Reshaping a minibinder against a DUF2007 domain-containing protein

The surface our binder covers has two parts. One is a helix that displays a tryptophan among aliphatic and charged side chains. The other is mostly loop, with aromatic rings, a leucine and an aspartate. Both belong to our target, a DUF2007 domain-containing protein from Betaproteobacteria.

Here is the target: MKRLFSAQARVDAWLLRDRLAHANIDAHVFNEHMQSIVGDVPPDLAGPQVWVDDENYARACEVLEAFRAERERAGSVACSRCGEENPATFDLCWKCGGAL

And here is the helical, 69-residue minibinder we start from: SPRVKRVMRRMAKNRARLLFYASMMLELGGYSPRELMDILREILREVTDPEVRRNIRLVLELLEDDENQ

This is the structural model for those sequences.
Amino acid sequence: MKRLFSAQARVDAWLLRDRLAHANIDAHVFNEHMQSIVGDVPPDLAGPQVWVDDENYARACEVLEAFRAERERAGSVACSRCGEENPATFDLCWKCGGAL
Amino acid sequence: SPRVKRVMRRMAKNRARLLFYASMMLELGGYSPRELMDILREILREVTDPEVRRNIRLVLELLEDDENQ
Repeated sequence: MKRLFSAQARVDAWLLRDRLAHANIDAHVFNEHMQSIVGDVPPDLAGPQVWVDDENYARACEVLEAFRAERERAGSVACSRCGEENPATFDLCWKCGGAL
Repeated sequence: SPRVKRVMRRMAKNRARLLFYASMMLELGGYSPRELMDILREILREVTDPEVRRNIRLVLELLEDDENQ
């Protein structure tokens, strides 16, 4: 297996794994325990890691690139009730459940 | 929580939305994997749409994996 992506948050790892599954690429999400140096965790060790089999790595990199590009083009919308940012494709606020 | 259950049910119509919501509730919402699994199992007992049920089962698997790590 090769490490495809070091996510900053669980949500990104889970969404990427789901995107890879739609492409028929098995992916594995591993949470790594972080050691604090001065109470902080280095960014590259802070979050979950997405791994794929070596044979799928090239295809998975293409999926990752498309995933990143889509995320960059997608806007966000602030919930009018609580102010929380949500993906623009959502119809409900993830935090308060209010309509977007 | 009745509110969380209502939101999860609506999010479950789309797999990516349900994954997003569940992951955010774990990271920022103060829920444990077990609490979310209990809510999802309640919804699973009440809904019949095969796509919604499939989405819920996917998230249950991810929560089980997360709890075991």

Every structure and every effect on binding we discuss is computed, not measured. Each mutant carries one swap in the binder and is compared with the template, meaning the best design so far.

Does binding survive leucine in place of Phe20? Yes, and it is predicted to improve greatly. From helix 2, the phenylalanine rests against the target's Val11, Pro87, Phe90 and Trp94. Leucine keeps the others but trades Trp94 for the target's Leu15, which may seat the helix better. Elsewhere, binder Arg10 gains a salt bridge to target Asp91, while helix 2 gives up some packing against target Arg10 and Val11. This mutant becomes the template.

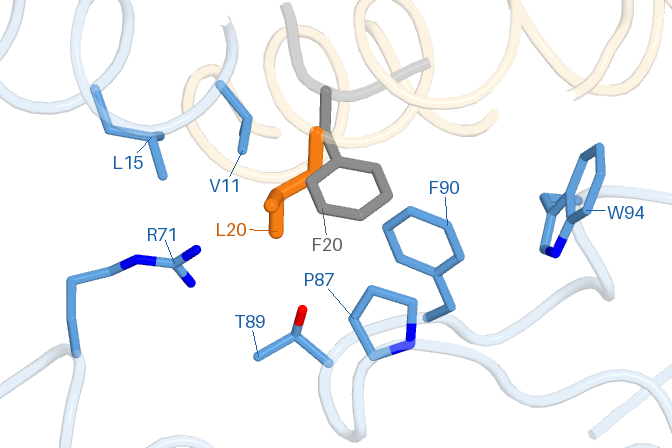
Leucine (orange) in place of Phe20 (gray), with target residues in blue, including Val11, Leu15, Pro87, Phe90 and Trp94. Each close-up shows one of several predicted models, with close polar atoms joined by dashes; a bond that most other predictions lack is treated as absent in the text.

Does glutamine in place of Arg15 cost us anything? Yes, a great deal of predicted binding is lost. This helix 2 arginine forms a salt bridge with target Asp18 and a hydrogen bond with target His22. Neutral glutamine cannot make that bridge, but the mutant cannot be placed reliably on the target, so we have no new contacts to tell us whether the bridge is the cause. We keep arginine.

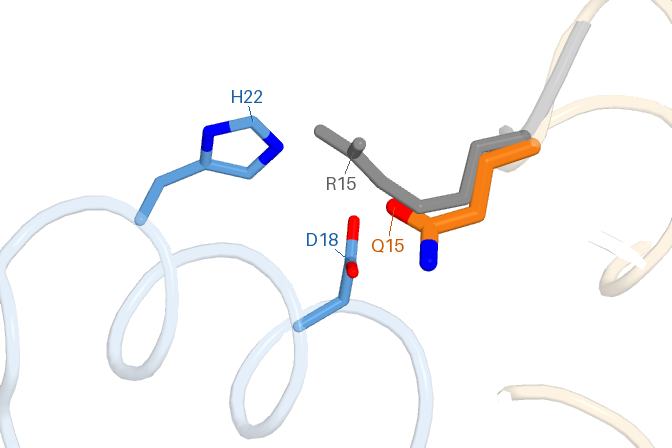
Glutamine in place of Arg15, laid onto the template's pose beside target Asp18 and His22.

Judge the mutant with aspartate in place of Arg3: does binding drop? No, it is predicted to hold steady. The arginine, early in helix 1, lies against target Cys96, which aspartate only grazes. Binder Arg6 meanwhile gains a hydrogen bond to the backbone of target Gly97, perhaps making up the difference. The template stays.

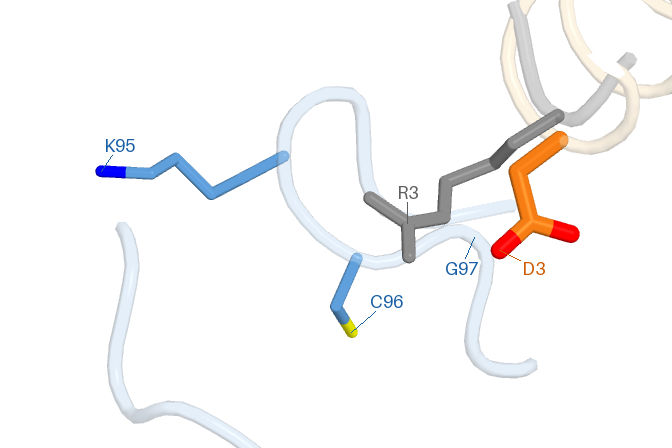
Aspartate in place of Arg3, near target Lys95, Cys96 and Gly97.

Where does the mutant with valine in place of Met11 stand relative to the template? Far behind it in predicted binding. Methionine extends from helix 1 to the target's Phe90 and Leu92, whereas valine scarcely reaches Leu92. The salt bridge from binder Arg10 to target Asp91 goes too. A short, branched side chain probably cannot span the gap to this loop, and we leave the swap behind.

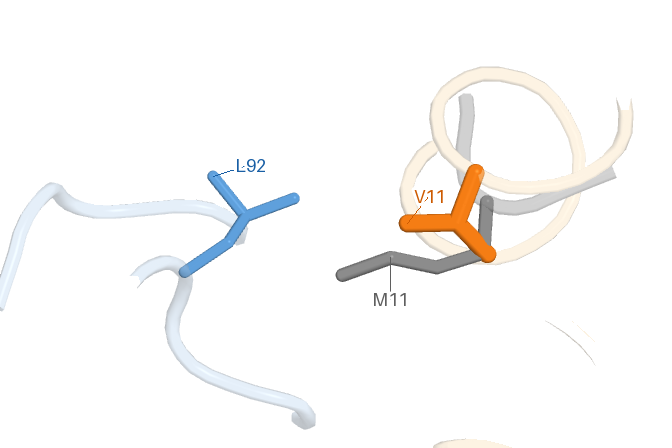
Valine in place of Met11 beside target Leu92, with the old binder laid onto the new pose.

We need a binder at least as good as the template. Does phenylalanine in place of Tyr21 clear that bar? Yes, it matches the template in predicted binding. Either ring, projecting from helix 2, meets target Phe90 and Trp94, which suggests that the hydroxyl adds little. A tie does not change the template, so tyrosine remains.

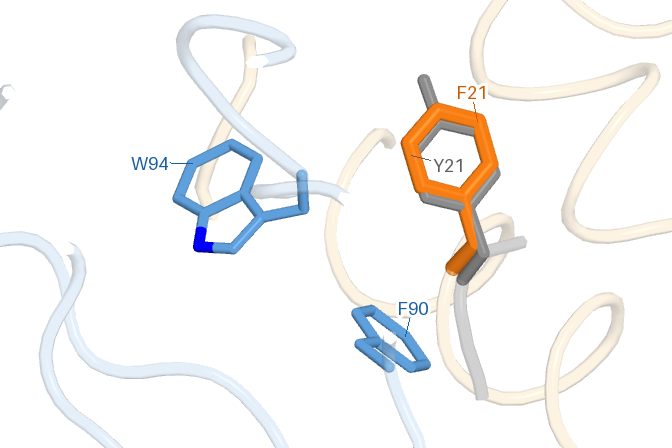
Phenylalanine in place of Tyr21, with target Phe90 and Trp94.

Does asparagine in place of the binder's Arg17 make it stickier? Yes, it is predicted to be stickier. The helix 2 arginine leans on target Thr89 and Phe90 and pairs with target Asp91. Asparagine gives up that salt bridge, keeps the packing, and hydrogen-bonds to both the side chain and the backbone of Thr89. A short amide may suit this loop better than a long, flexible charged group. We carry the swap forward.

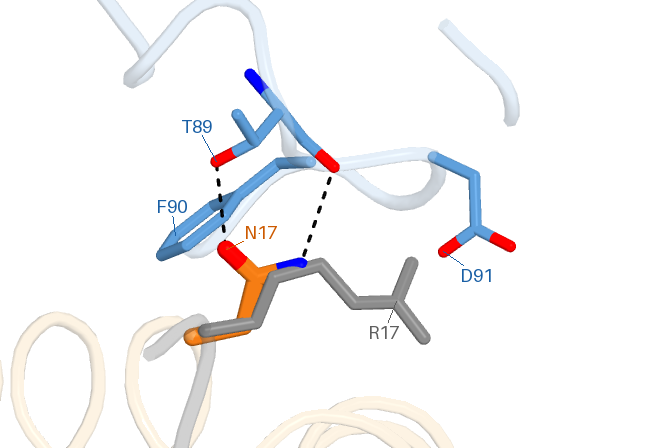
Asparagine in place of binder Arg17, with target Thr89, Phe90 and Asp91.

Does binding come through intact with isoleucine in place of Met11? No, it is predicted to weaken sharply. Methionine's contacts with target Phe90 and Leu92 vanish, and isoleucine merely brushes target Asp91. Being hydrophobic is apparently not enough here. Isoleucine and valine both branch next to the backbone, and both lack methionine's flexible reach. Methionine stays.

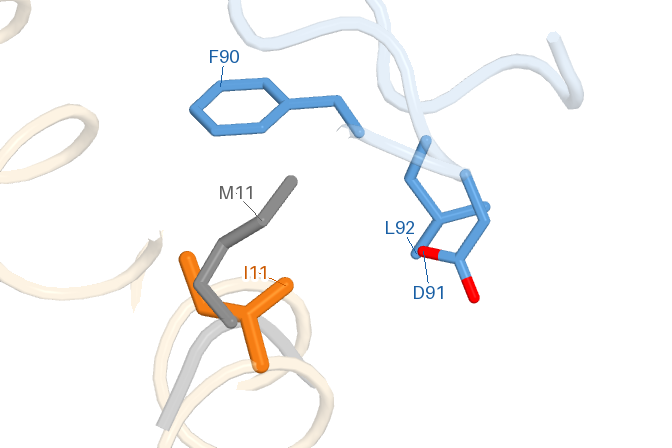
Isoleucine in place of Met11, with target Phe90, Asp91 and Leu92.

Do we pay anything for valine in place of Arg15? No, predicted binding holds. Valine loses the salt bridge to target Asp18 and the hydrogen bond to target His22, and binder Leu19 also slips off Asp18. Those polar bonds therefore look dispensable, and their loss alone cannot account for the glutamine result. The contacts leave that difference unexplained. The template is unchanged.

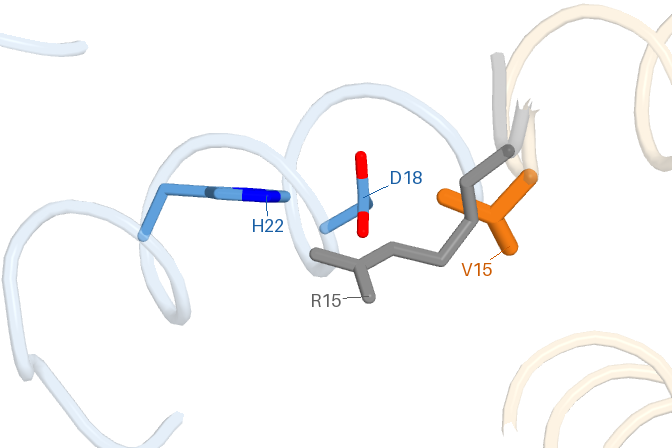
Valine in place of Arg15, with target Asp18 and His22.

Consider phenylalanine in place of Leu62: does binding fall? No, it is predicted to climb. From helix 4, leucine touches the target's Trp14 and Arg17. Phenylalanine keeps both and extends to target Asp18, while binder Asp66 shifts its packing from target Arg10 to Trp14. The broad ring plausibly covers more of this helix, and aromatic faces sit well against tryptophan and arginine. This is our new template.

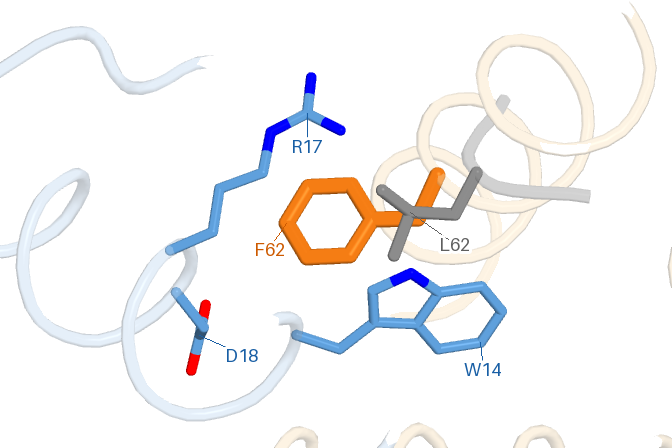
Phenylalanine in place of Leu62, with target Trp14, Arg17 and Asp18.

Where does phenylalanine in place of Tyr21 stand against this new template? Level with it in predicted binding. The ring again lies against target Phe90 and Trp94 with or without its hydroxyl. Binder Arg3 loses touch with target Gly97 at no apparent cost, and we retain tyrosine.

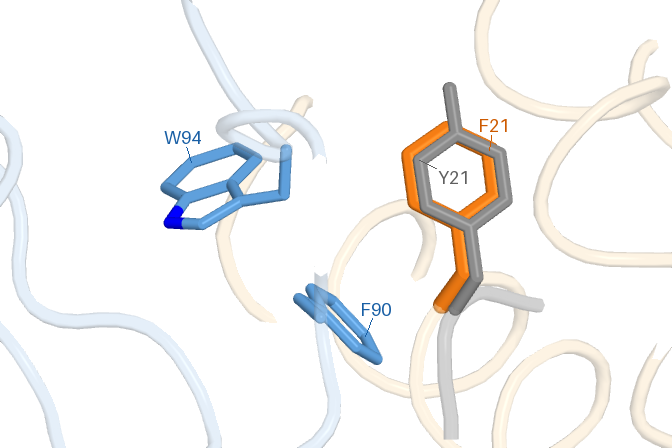
Phenylalanine in place of Tyr21, beside target Phe90 and Trp94.

Is the mutant with methionine in place of Arg6 at least as good as the template? Yes, its computed binding is a match. Both side chains, on helix 1, only skim target Leu92 and Gly97, so the added hydrophobic character probably has little to work with. Binder Arg3 loses its hydrogen bond to the backbone of target Lys95. We do not adopt the swap.

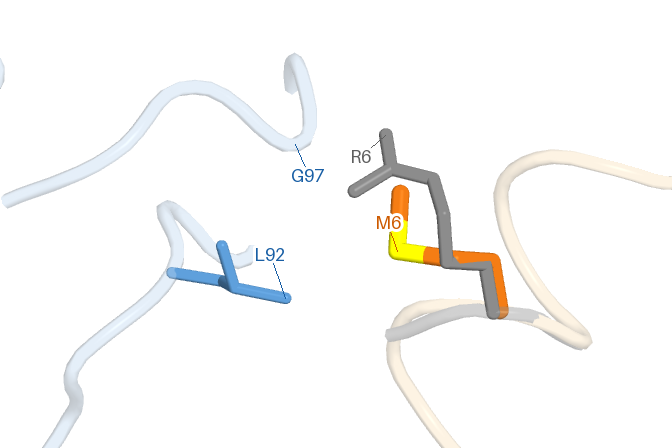
Methionine in place of Arg6, with target Leu92 and Gly97.

Does lysine in place of Leu58 make the binder stickier? No, it is modelled as about equally sticky. You might expect a lysine on helix 4 to pair with nearby target Asp18. Like leucine, though, it makes only glancing contact there, and no salt bridge forms. Leucine stays.

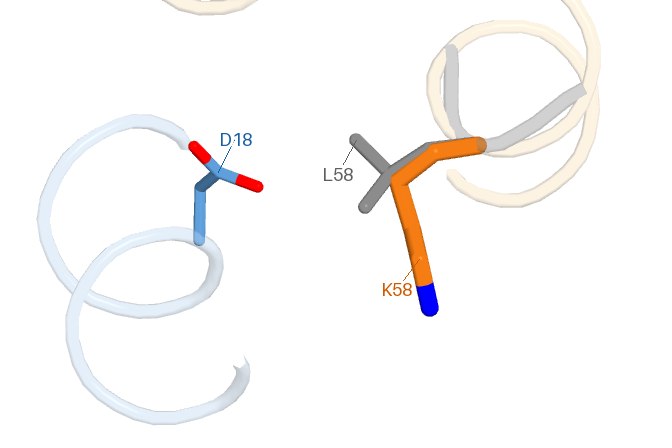
Lysine in place of Leu58, with target Asp18.

Does binding survive isoleucine in place of Val7? Yes, it is predicted to remain intact. Valine on helix 1 sits against target Leu92. Isoleucine meets target Gly97 instead, and binder Arg3 loses its own contact with that glycine. The extra carbon seems to rearrange the packing without adding to it, and the template stands.

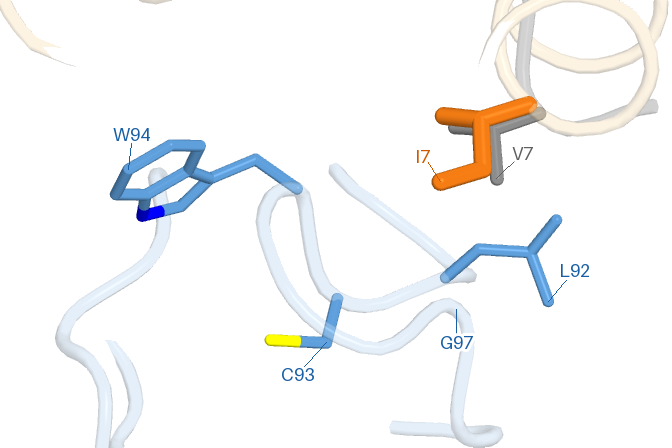
Isoleucine in place of Val7, with target Leu92, Cys93, Trp94 and Gly97.

Does glutamate in place of the binder's Arg10 cost us anything? No cost is predicted, and binding holds. The salt bridge with target Asp91 gives way to negative charges close together, while the packing against target Leu92 persists. We would normally expect a penalty, so perhaps water screens these charges and the packing matters more. We keep arginine.

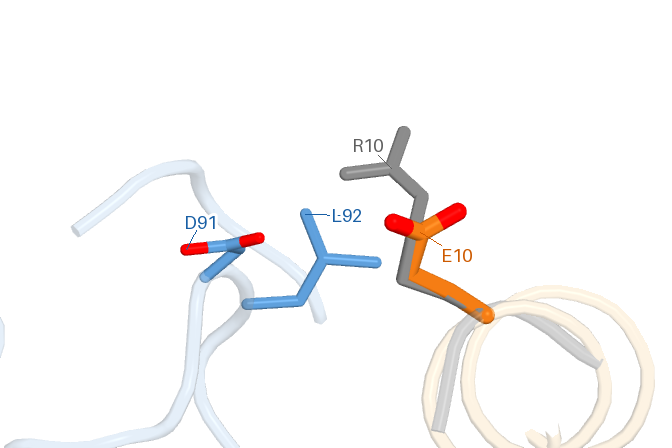
Glutamate in place of binder Arg10, with target Asp91 and Leu92.

Judge histidine in place of Arg6: does binding drop? No, computed binding is steady. Arginine brushes target Leu92 and Gly97, histidine only Leu92, and binder Arg3 comes away from Gly97. Taken with the methionine result, this suggests that position 6 lies on a tolerant rim of the interface. The template does not change.

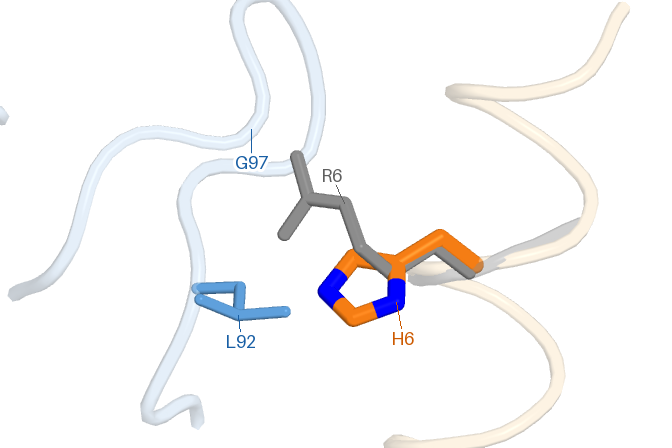
Histidine in place of Arg6, with target Leu92 and Gly97.

Where would you rank tryptophan in place of Leu20? Predicted binding puts it level with the template. Tryptophan keeps leucine's contacts with target Val11, Leu15, Pro87 and Phe90 and adds target Arg71, though losses elsewhere include the salt bridge from binder Glu61 to target Arg17. So leucine's advantage over phenylalanine is unlikely to be just its smaller size. Both leucine and tryptophan touch target Leu15 rather than Trp94, which may be what counts. We stay with leucine.

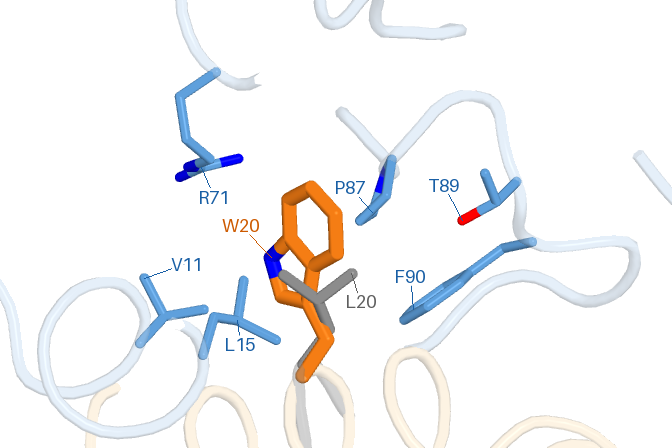
Tryptophan in place of Leu20, with target Val11, Leu15, Arg71, Pro87, Thr89 and Phe90.

Does proline in place of Asp66 clear the bar set by the template? No, its predicted binding falls short. The helix 4 aspartate forms a salt bridge with target Arg10 and lies against target Trp14, while proline makes no lasting contact. Binder Leu58, Glu61 and Phe62 gain contacts, but Leu19, Leu20 and Ser23 on helix 2 lose some. Proline lacks both the charge and a backbone amide hydrogen, so it may disturb the helix as well as remove the bridge. We set it aside.

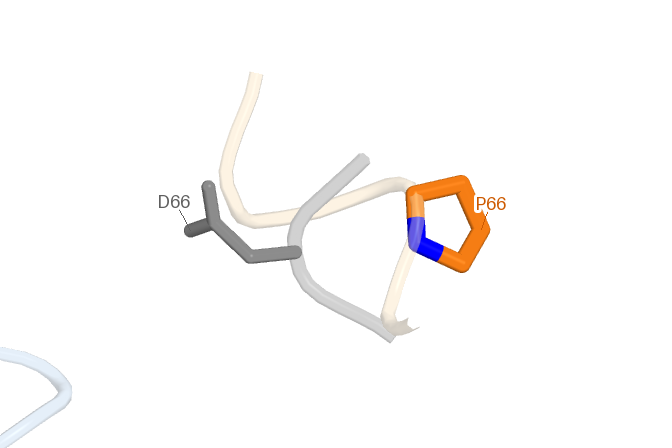
Proline in place of Asp66, with the old binder laid onto the new pose.

Is the binder stickier with tyrosine in place of Leu63? No, it is predicted to be less sticky. Either residue reaches target Trp14 from helix 4, but with tyrosine, binder Leu26 and Glu27 lose their hold on target Arg10, and binder Glu61 loses its salt bridge to target Arg17. The larger ring may push the surrounding interface out of register. We keep leucine.

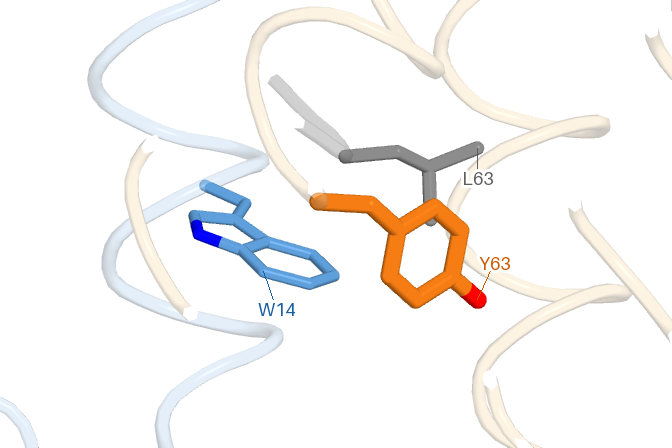
Tyrosine in place of Leu63, with target Trp14.

The best design overall thus carries leucine in place of Phe20, asparagine in place of Arg17 and phenylalanine in place of Leu62. It is predicted to bind far better than the start, and its interface is modelled with confidence.

Here is its sequence: SPRVKRVMRRMAKNRANLLLYASMMLELGGYSPRELMDILREILREVTDPEVRRNIRLVLEFLEDDENQ

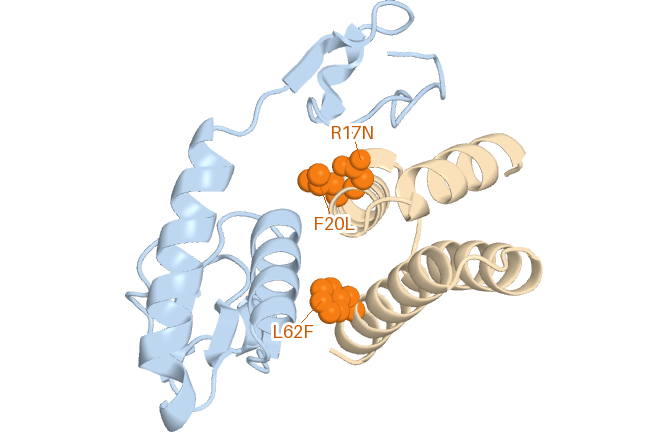
The whole final complex, with the target in pale blue, the binder in pale orange, and binder Asn17, Leu20 and Phe62 as orange spheres.

What, then, does this target want from a binder? Along its loop, the predictions favor a long, flexible methionine at binder position 11 to reach target Phe90 and Leu92, and a short amide at 17 to hydrogen-bond with target Thr89. At 21, tyrosine and phenylalanine serve equally against target Phe90 and Trp94. Between the loop and the helix, they favor a hydrophobic side chain at 20 that reaches target Leu15, whether leucine or tryptophan. Around the target's Trp14, they favor phenylalanine at binder position 62, leucine at 63, and an aspartate at 66 that pairs with target Arg10.

The predictions argue against valine or isoleucine at binder position 11, phenylalanine at 20, tyrosine at 63 and proline at 66. They also argue against glutamine at 15, although valine is tolerated there. Binder positions 3, 6, 7, 10 and 58 accept the swaps we have seen, and several salt bridges appear expendable. What the predictions favor above all is close hydrophobic fit on both parts of the surface, supported by well-placed hydrogen bonds to the loop.